# A nanobody against an ArsR family regulator from Paenibacillus

The surface this nanobody covered combined helices, strands and loops, with small polar and hydrophobic side chains set among several basic ones. It belongs to an ArsR family transcriptional regulator from Paenibacillus sp. 1011MAR3C5. All the structures and binding effects described here were computed, and none was measured.

Target sequence: MVEYIDDNEQLDRIFHALSDGTRREMLKLMAERERTVSELAEPFAMSLAAASKHVKVLEHAGLLHRTVQGRTHHCRLESDTMAQAMKWLKFYERIWTASFDALERELMGGLSEDE

Starting nanobody: QVQLQESGGGLVMTGGSLRLSCAVSGRTFDLETMAWFRQAPGKEREFVSGMMLINDSTYSADSVKDRFTISRDKTKNTVYLQMNSLKPEDTAVYYCAALDGIYDEGEEDESYYDYWGQGTQVTVSS

Here is the predicted structure of the unmutated complex.
């Protein structure tokens, strides 16, 4: 299990970013379409300063890509970074699945389906 | 955690030029925008020129856009304001300011700026 050490700093940023309900909703909005910082703030009745802080956390984690047109900041979802977190989770999912399958095989001798 | 120090102010004749410097120190890699503001005696502080650090794009107040240029030297962590064709109405204390937030069209609104220098006096005489 050595490879997760090389990615720990990036994974820490990703999971920190995802640990907040508002930021998860902002990601959902960006999944629908590209949004400005003002548009990300609007549904939550929050100040632009508060929205800016959330956007910076998401950007630092690599979960959004920001571009500037004129004087406006446009934020779009960065799907490659989300895949890193999913890869990490799926590694542990397979461990659980393998353990569950091993227990199930051990019990194959006519046990009920109550497990 | 960010410190700003202006320099380069002084007395200059109408039509002259002056270059202000703003030395930026501390935790600078999180900054989004650098700007210059000015305050003339008896007036409110007003936006002069700003730069978005993501792409070095600049924006200036209409009253100065043909005469003043904001720029930076990344190796020296220094932001500049080149002031040309100076007029008596440019007389003011000039402030360097920085913000680390991401705001749509935020560079003109002084309330968004988190860090301020102490100011440097520019006096334009006839």
């Amino acid at each position: 299990m050595v490879e997760y050490i090389d990615d720990n700093e990036q994974l820490d940023r990703i999971f920190h970013a995802l640990s907040d309900g508002t930021r998860r909703e902002m990601l959902k909005l960006m999944a629908e379409r590209e949004r400005t910082v003002s548009e990300l703030a609007e549904p939550f009745a929050m100040s632009l300063a508060a929205a800016s802080k959330h956007v910076k956390v998401l950007e630092h984690a690599g979960l959004l890509h920001r571009t500037v047109q004129g004087r406006t900041h446009h934020c779009r979802l960065e799907s490659d970074t989300m895949a890193q977190a999913m890869k990490w989770l799926k590694f542990y999912e397979r461990i659980w699945t393998a353990s569950f399958d091993a227990l199930e095989r051990e019990l194959m001798g006519g046990l009920s389906e109550d497990e | 955690q960010v410190q700003l120090q202006e320099s380069g102010g002084g007395l200059v004749m109408t039509g002259g030029s002056l270059r202000l410097s703003c030395a930026v120190s501390g935790r600078t890699f999180d900054l989004e925008t650098m700007a210059w503001f000015r305050q003339a005696p008896g007036k409110e502080r007003e936006f002069v020129s700003g730069m978005m650090l993501i792409n070095d794009s600049t924006y200036s107040a209409d009253s100065v856009k043909d005469r003043f240029t904001i720029s930076r030297d990344k190796t020296k962590n220094t932001v500049y304001l080149q002031m040309n064709s100076l007029k008596p109405e440019d007389t003011a204390v000039y402030y360097c300011a920085a913000l680390d937030g991401i705001y749509d069209e935020g560079e003109e609104d002084e309330s968004y700026y988190d860090y301020w220098g102490q100011g440097t006096q520019v006096t334009v005489s006839s």

Numbering runs sequentially along each chain and follows no antibody scheme. On the target, S38, L48, A49, S52 and K56 lay in helices, R66, V68, T72 and H73 in strands, and R71 in a loop. The nanobody's CDR1 faced K56, its CDR2 lay against V68 and R71, and its acidic CDR3 spanned the site. Each candidate made one change to the current lead, initially the starting nanobody, and was compared with it.

## 1. Candidate D104T

Changing D104 in CDR3 to threonine had a strongly negative predicted effect. The aspartate had hydrogen-bonded to the target's S38 side chain and to the backbone of S38 and H73, while resting against T72. Threonine is neutral and branched, and probably could not reproduce that arrangement. The candidate had no reliable modelled pose to inspect.

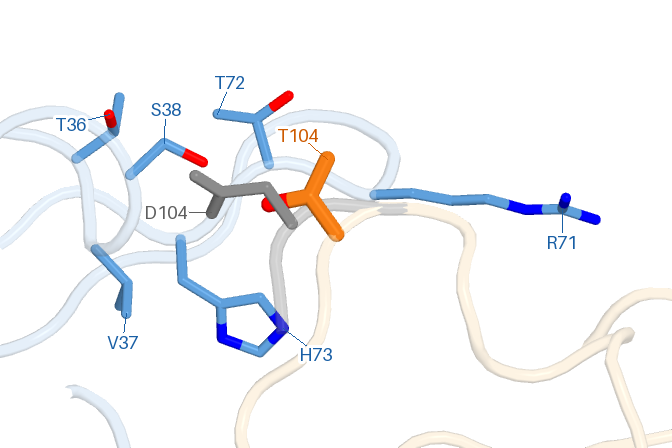
D104T near the target's S38, T72 and H73, with the old side chain gray, the new one orange and target residues blue. Only one of the repeated predictions is pictured each time, with dashes for its possible hydrogen bonds; only those that persist from model to model count as bonds in the text.

## 2. Candidate Y59T

Y59T, in CDR2, left predicted binding about the same. The tyrosine had lain against the target's R71, which threonine only grazed. Elsewhere, the nanobody's I102 gained contact with the target's V55, while its D104 lost the hydrogen bonds to S38. The ring seemed dispensable in this setting, but the change brought no advantage and was not kept.

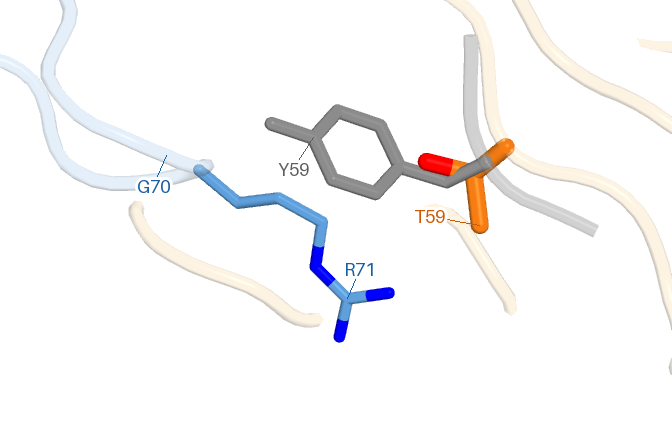
Y59T beside the target's G70 and R71.

## 3. Candidate D104H

With histidine at CDR3 position 104, the nanobody was expected to be a much weaker binder. No trustworthy complex emerged. An imidazole can form hydrogen bonds, but it is bulkier than a carboxylate and lacks the negative charge, so it presumably fitted poorly between the target's S38 and H73.

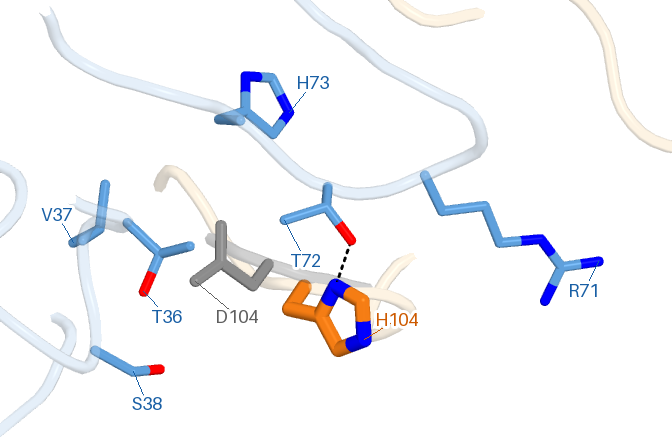
D104H with the target's S38, T72 and H73.

## 4. Candidate D104V

D104V gave a far poorer predicted binder, whose placement on the target was uncertain. Valine has no side-chain atoms that can accept a hydrogen bond. Burying it here would probably leave the target's S38 hydroxyl and nearby backbone groups without the partner that aspartate had supplied.

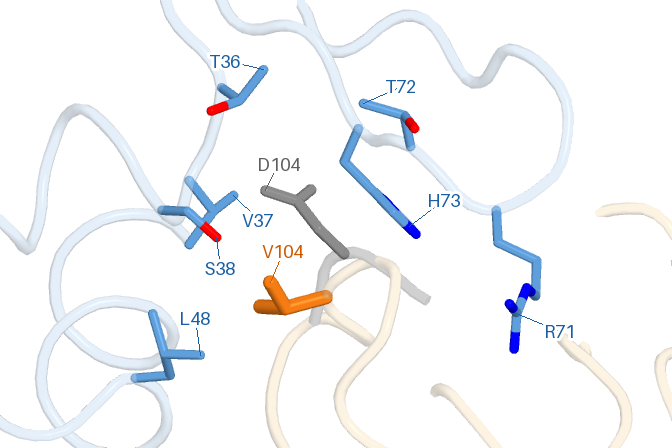
D104V among the target's V37, S38, T72 and H73.

## 5. Candidate D100Q

The predicted effect of D100Q, in CDR3, was positive. Both residues hydrogen-bonded to the target's K56 through their own backbone, so the gains appeared elsewhere. The nanobody's D30 now lay against K56 and formed a salt bridge with it, and its I54 reached the target's R66. Removing a charge from this acidic loop may have let the neighbouring loops settle more closely. This candidate became the current lead.

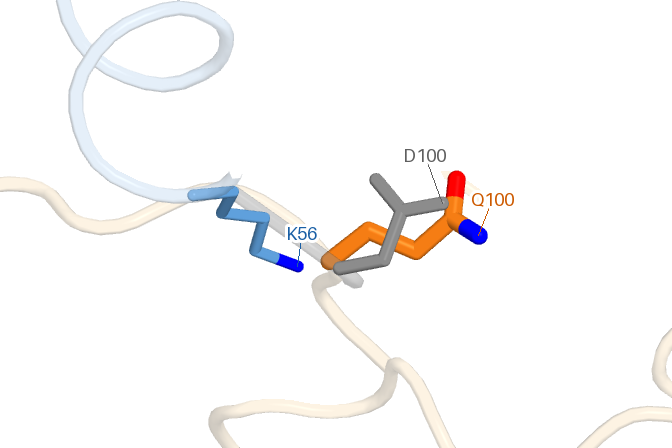
D100Q next to the target's K56.

## 6. Candidate I102F

Phenylalanine in place of I102, in CDR3, was expected to make a much weaker binder. The isoleucine had nestled among the target's V37, V55, K56, R66 and H73, with its backbone hydrogen-bonded to S52. The candidate could not be positioned reliably. I suspect that this enclosed space suited a compact aliphatic group and had no room for a rigid ring.

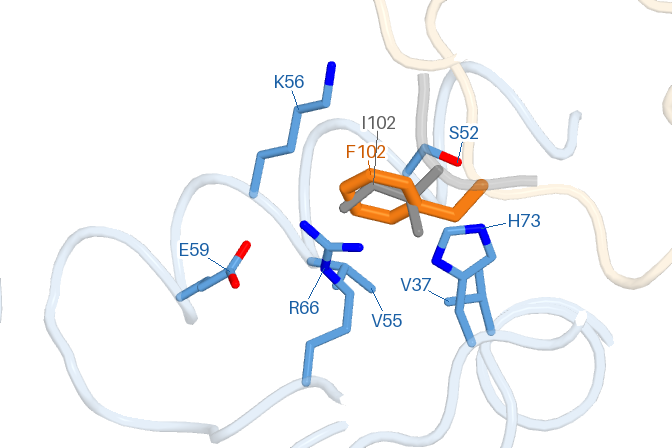
I102F surrounded by the target's V37, V55, K56, R66 and H73.

## 7. Candidate D104Y

For D104Y, the predicted effect was large and negative, and the binding geometry was left unresolved. Tyrosine does carry a hydroxyl, but at the far end of a large ring. It would probably overshoot the groups on the target's S38 and H73 that the short aspartate had engaged.

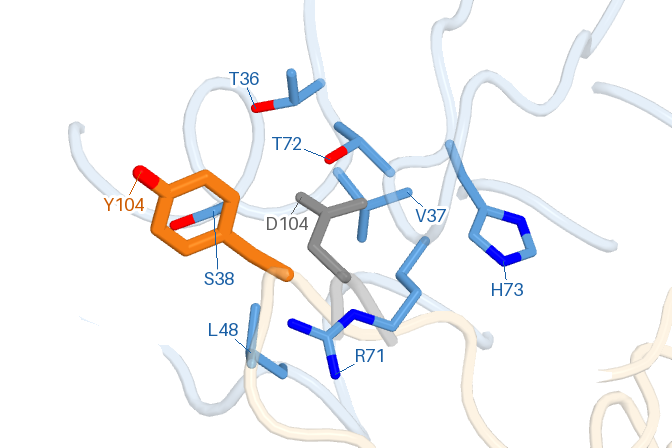
D104Y near the target's S38, L48, T72 and H73.

## 8. Candidate D104E

D104E produced a much poorer predicted binder, again without a dependable pose. Glutamate keeps the carboxylate and adds only a methylene, so negative charge alone was apparently not enough. Backbone groups on the target have little freedom to move, and the hydrogen bonds around S38 and H73 probably depended on aspartate's exact reach.

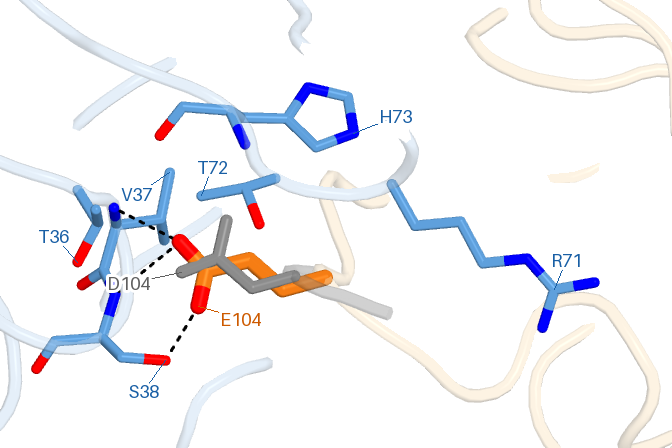
D104E alongside the target's T36, S38 and H73.

## 9. Candidate N55P

Proline at N55, in CDR2, had a strongly negative predicted effect. The asparagine had only brushed the target's V68, so that contact hardly explains the result, and no credible complex was obtained. Proline restricts backbone angles and removes an amide hydrogen, which may have distorted the loop carrying the nanobody's M52 and I54.

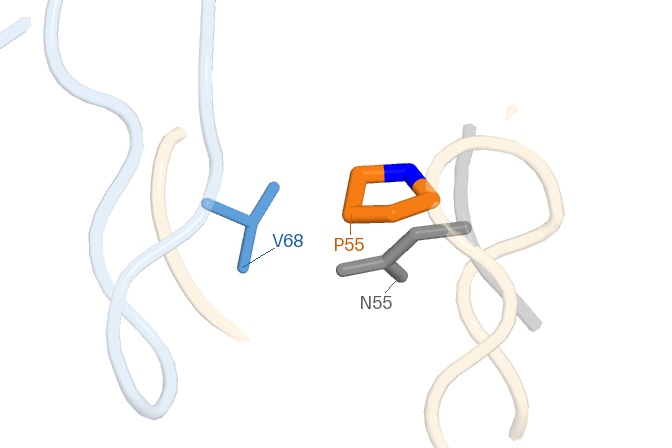
N55P near the target's V68, with the variant overlaid on the earlier design's pose.

## 10. Candidate D104G

The D104G candidate was expected to bind far more weakly, and its orientation on the target remained in doubt. Glycine adds no bulk, so crowding could not be the whole story at this position. More likely the aspartate's hydrogen bonds to the target were themselves needed, although extra flexibility in CDR3 may also have mattered.

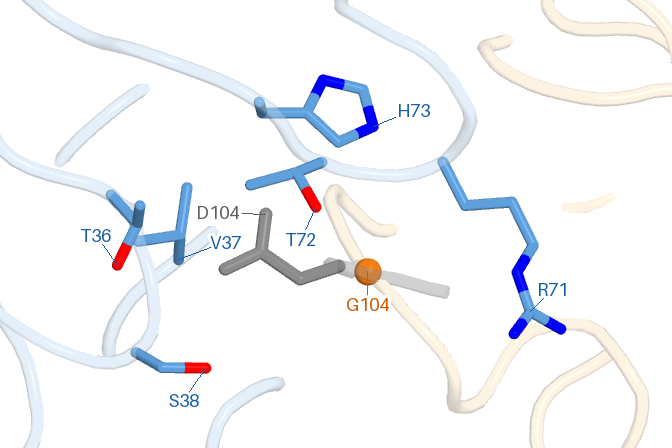
D104G by the target's S38, T72 and H73.

## 11. Candidate M52F

M52F, in CDR2, yielded a better predicted binder. Methionine had touched the target's V68 and R71, and phenylalanine kept those contacts while also reaching H73. A less flexible hydrophobic side chain plausibly covered this patch of strand and loop more completely. The change joined D100Q in the current lead.

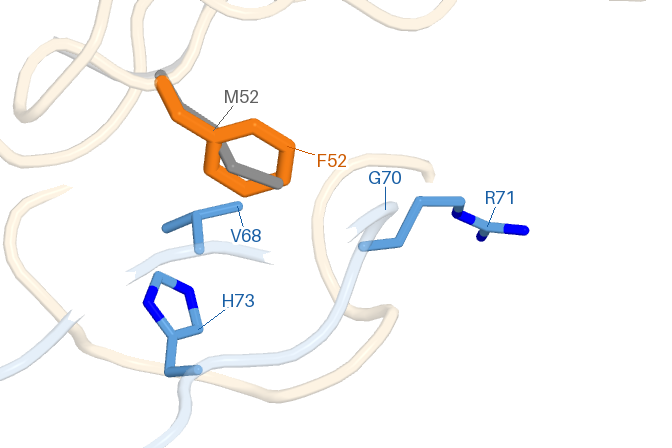
M52F against the target's V68, R71 and H73.

## 12. Candidate E108D

Shortening E108 in CDR3 to aspartate was expected to give a stronger binder. Either residue formed a salt bridge with the target's R71, so the contacts do not explain the gain. The shorter side chain may have held the same charge pair with less loss of freedom. E108D was carried forward with D100Q and M52F.

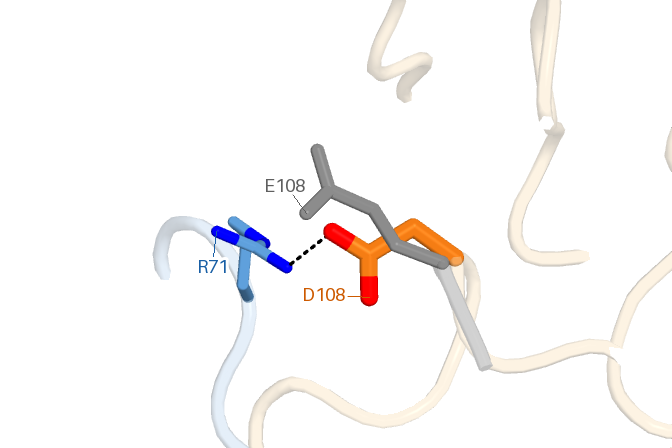
E108D beside the target's R71.

## 13. Candidate I102T

The predicted effect of I102T, in CDR3, was negative. Threonine kept the backbone hydrogen bond to the target's S52, added a side-chain bond to it and still touched R66 and H73, but it lost V37 and K56.

The nanobody's N55 gained a hydrogen bond to the backbone of the target's V68, while its D30 lost the salt bridge to K56 and its E32 no longer lay against that lysine. The new polar contacts apparently did not repay these losses. Taken with I102F, this suggested a site that needed both hydrophobicity and the right size.

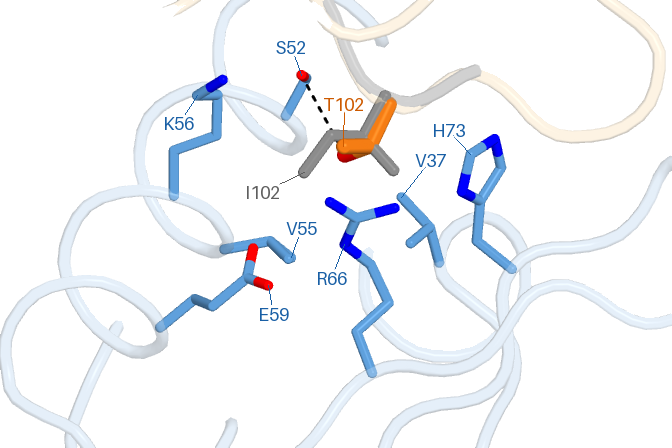
I102T among the target's V37, S52, K56, R66 and H73.

## 14. Candidate Y103R

Arginine at Y103, in CDR3, made a far poorer predicted binder. The tyrosine had covered the target's L48 and A49, whereas arginine touched only A49. A broad ring suits such a nonpolar helical patch, and a flexible, charged chain probably covered it badly. Positive charge may also have been unwelcome on this basic face.

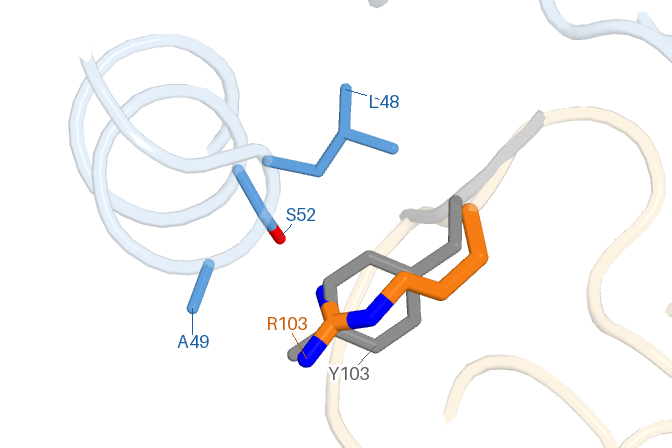
Y103R near the target's L48, A49 and S52.

## 15. Candidate F52I

With F52I, in CDR2, predicted binding was essentially unchanged. Isoleucine met the target's V68, R71 and H73, just as phenylalanine had. The nanobody's N55 gained contact with V68 and its E105 gained a backbone hydrogen bond to R71, while its Y59 lost a hydrogen bond to that arginine. Hydrophobic coverage extending to H73 therefore seemed to matter more than aromaticity. The current lead kept F52.

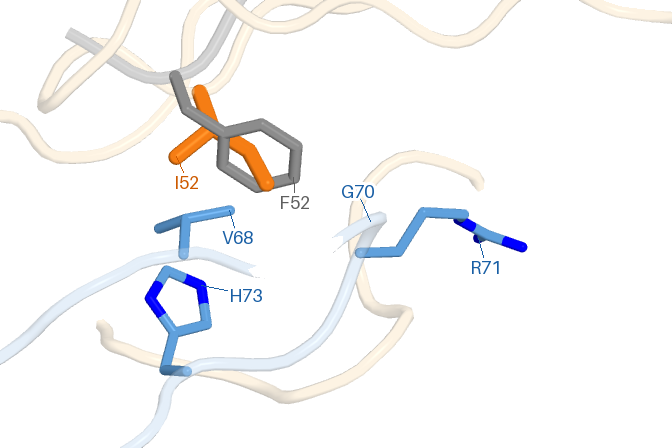
F52I against the target's V68, R71 and H73.

## 16. Candidate D30Y

D30Y, in CDR1, was expected to be a weaker binder. The backbone hydrogen bond to the target's K56 survived, but the salt bridge disappeared with the carboxylate, and the ring made no replacement contact. This supported the idea that charge pairing with K56 had contributed to the gain from D100Q.

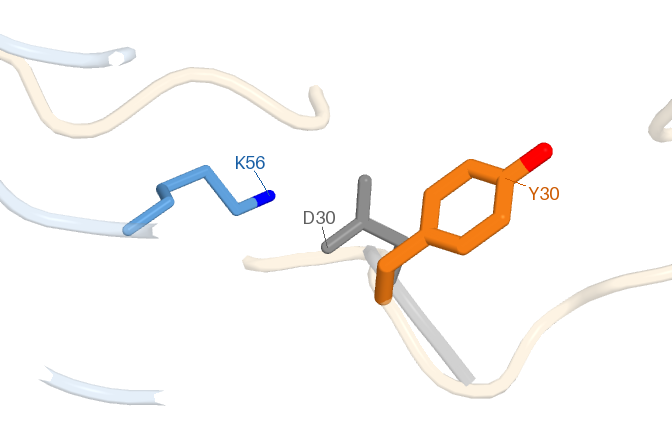
D30Y next to the target's K56.

## 17. Candidate Y59W

Tryptophan at Y59, in CDR2, gave a poorer predicted binder. It still lay against the target's R71 but lacked the hydrogen bond that tyrosine made in the current lead. The nanobody's E107 also lost its close contact and salt bridge with R71, hydrogen-bonding to the target's H73 instead. Since threonine had been tolerated here earlier, the likelier problem was the larger ring disturbing the groups around R71.

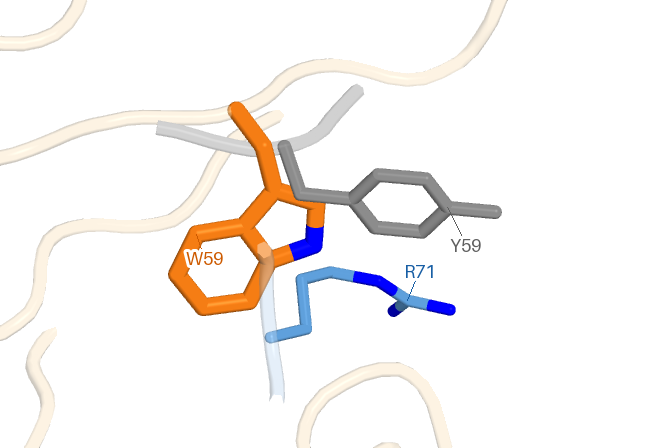
Y59W beside the target's R71.

## 18. Candidate D104N

Replacing D104 with asparagine had a large negative predicted effect. In the current lead, the aspartate hydrogen-bonded to the target's T36 and S38 and to the backbone of V37, S38 and H73. Asparagine kept only the H73 bond and the contact with T72.

The two side chains are nearly the same shape, but the amide is neutral and swaps an acceptor oxygen for a donor group. The target's hydroxyls and backbone amides here probably favored a short, charged acceptor, which would account for every substitution tried at this position.

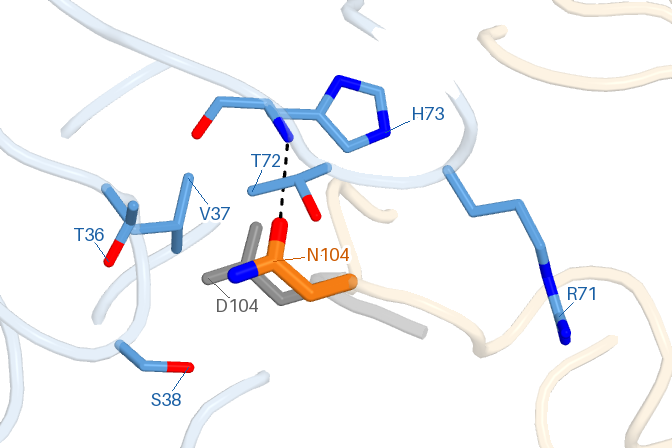
D104N with the target's T36, V37, S38, T72 and H73.

## The resulting design

The best design combined D100Q, M52F and E108D. It was a far better predicted binder than the starting nanobody, although confidence in its modelled interface was only moderate.

Final nanobody: QVQLQESGGGLVMTGGSLRLSCAVSGRTFDLETMAWFRQAPGKEREFVSGMFLINDSTYSADSVKDRFTISRDKTKNTVYLQMNSLKPEDTAVYYCAALQGIYDEGEDDESYYDYWGQGTQVTVSS

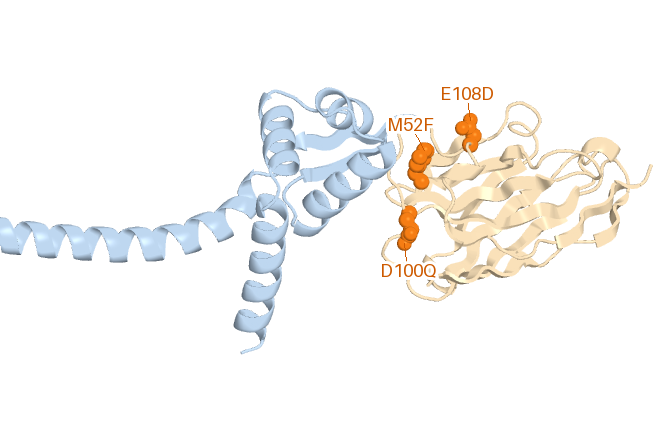
The whole final complex, with the target pale blue, the nanobody pale orange and the side chains that differ from the start as orange spheres.

## What this target wants from a binder

The predictions favored a precisely fitted CDR3. Position 104 needed aspartate against the target's T36, V37, S38 and H73, and even glutamate and asparagine were poor substitutes. Position 102 favored the compact, hydrophobic isoleucine, and position 103 favored tyrosine over the target's L48 and A49. In CDR2, position 52 did best with phenylalanine or isoleucine spanning the target's V68, R71 and H73.

Around that core, the preferred designs paired acidic side chains with the target's basic ones: D30 with K56, E32 with K56 and R66, and E107 and D108 with R71, although E32 and E107 were never varied. Acidity was not favored everywhere, since glutamine did better than aspartate at nanobody position 100.

The predictions argued against replacing the nanobody's D104 or removing the charge at 30. They also disfavored a ring or a small polar group at 102, arginine at 103, tryptophan at 59 and proline at 55.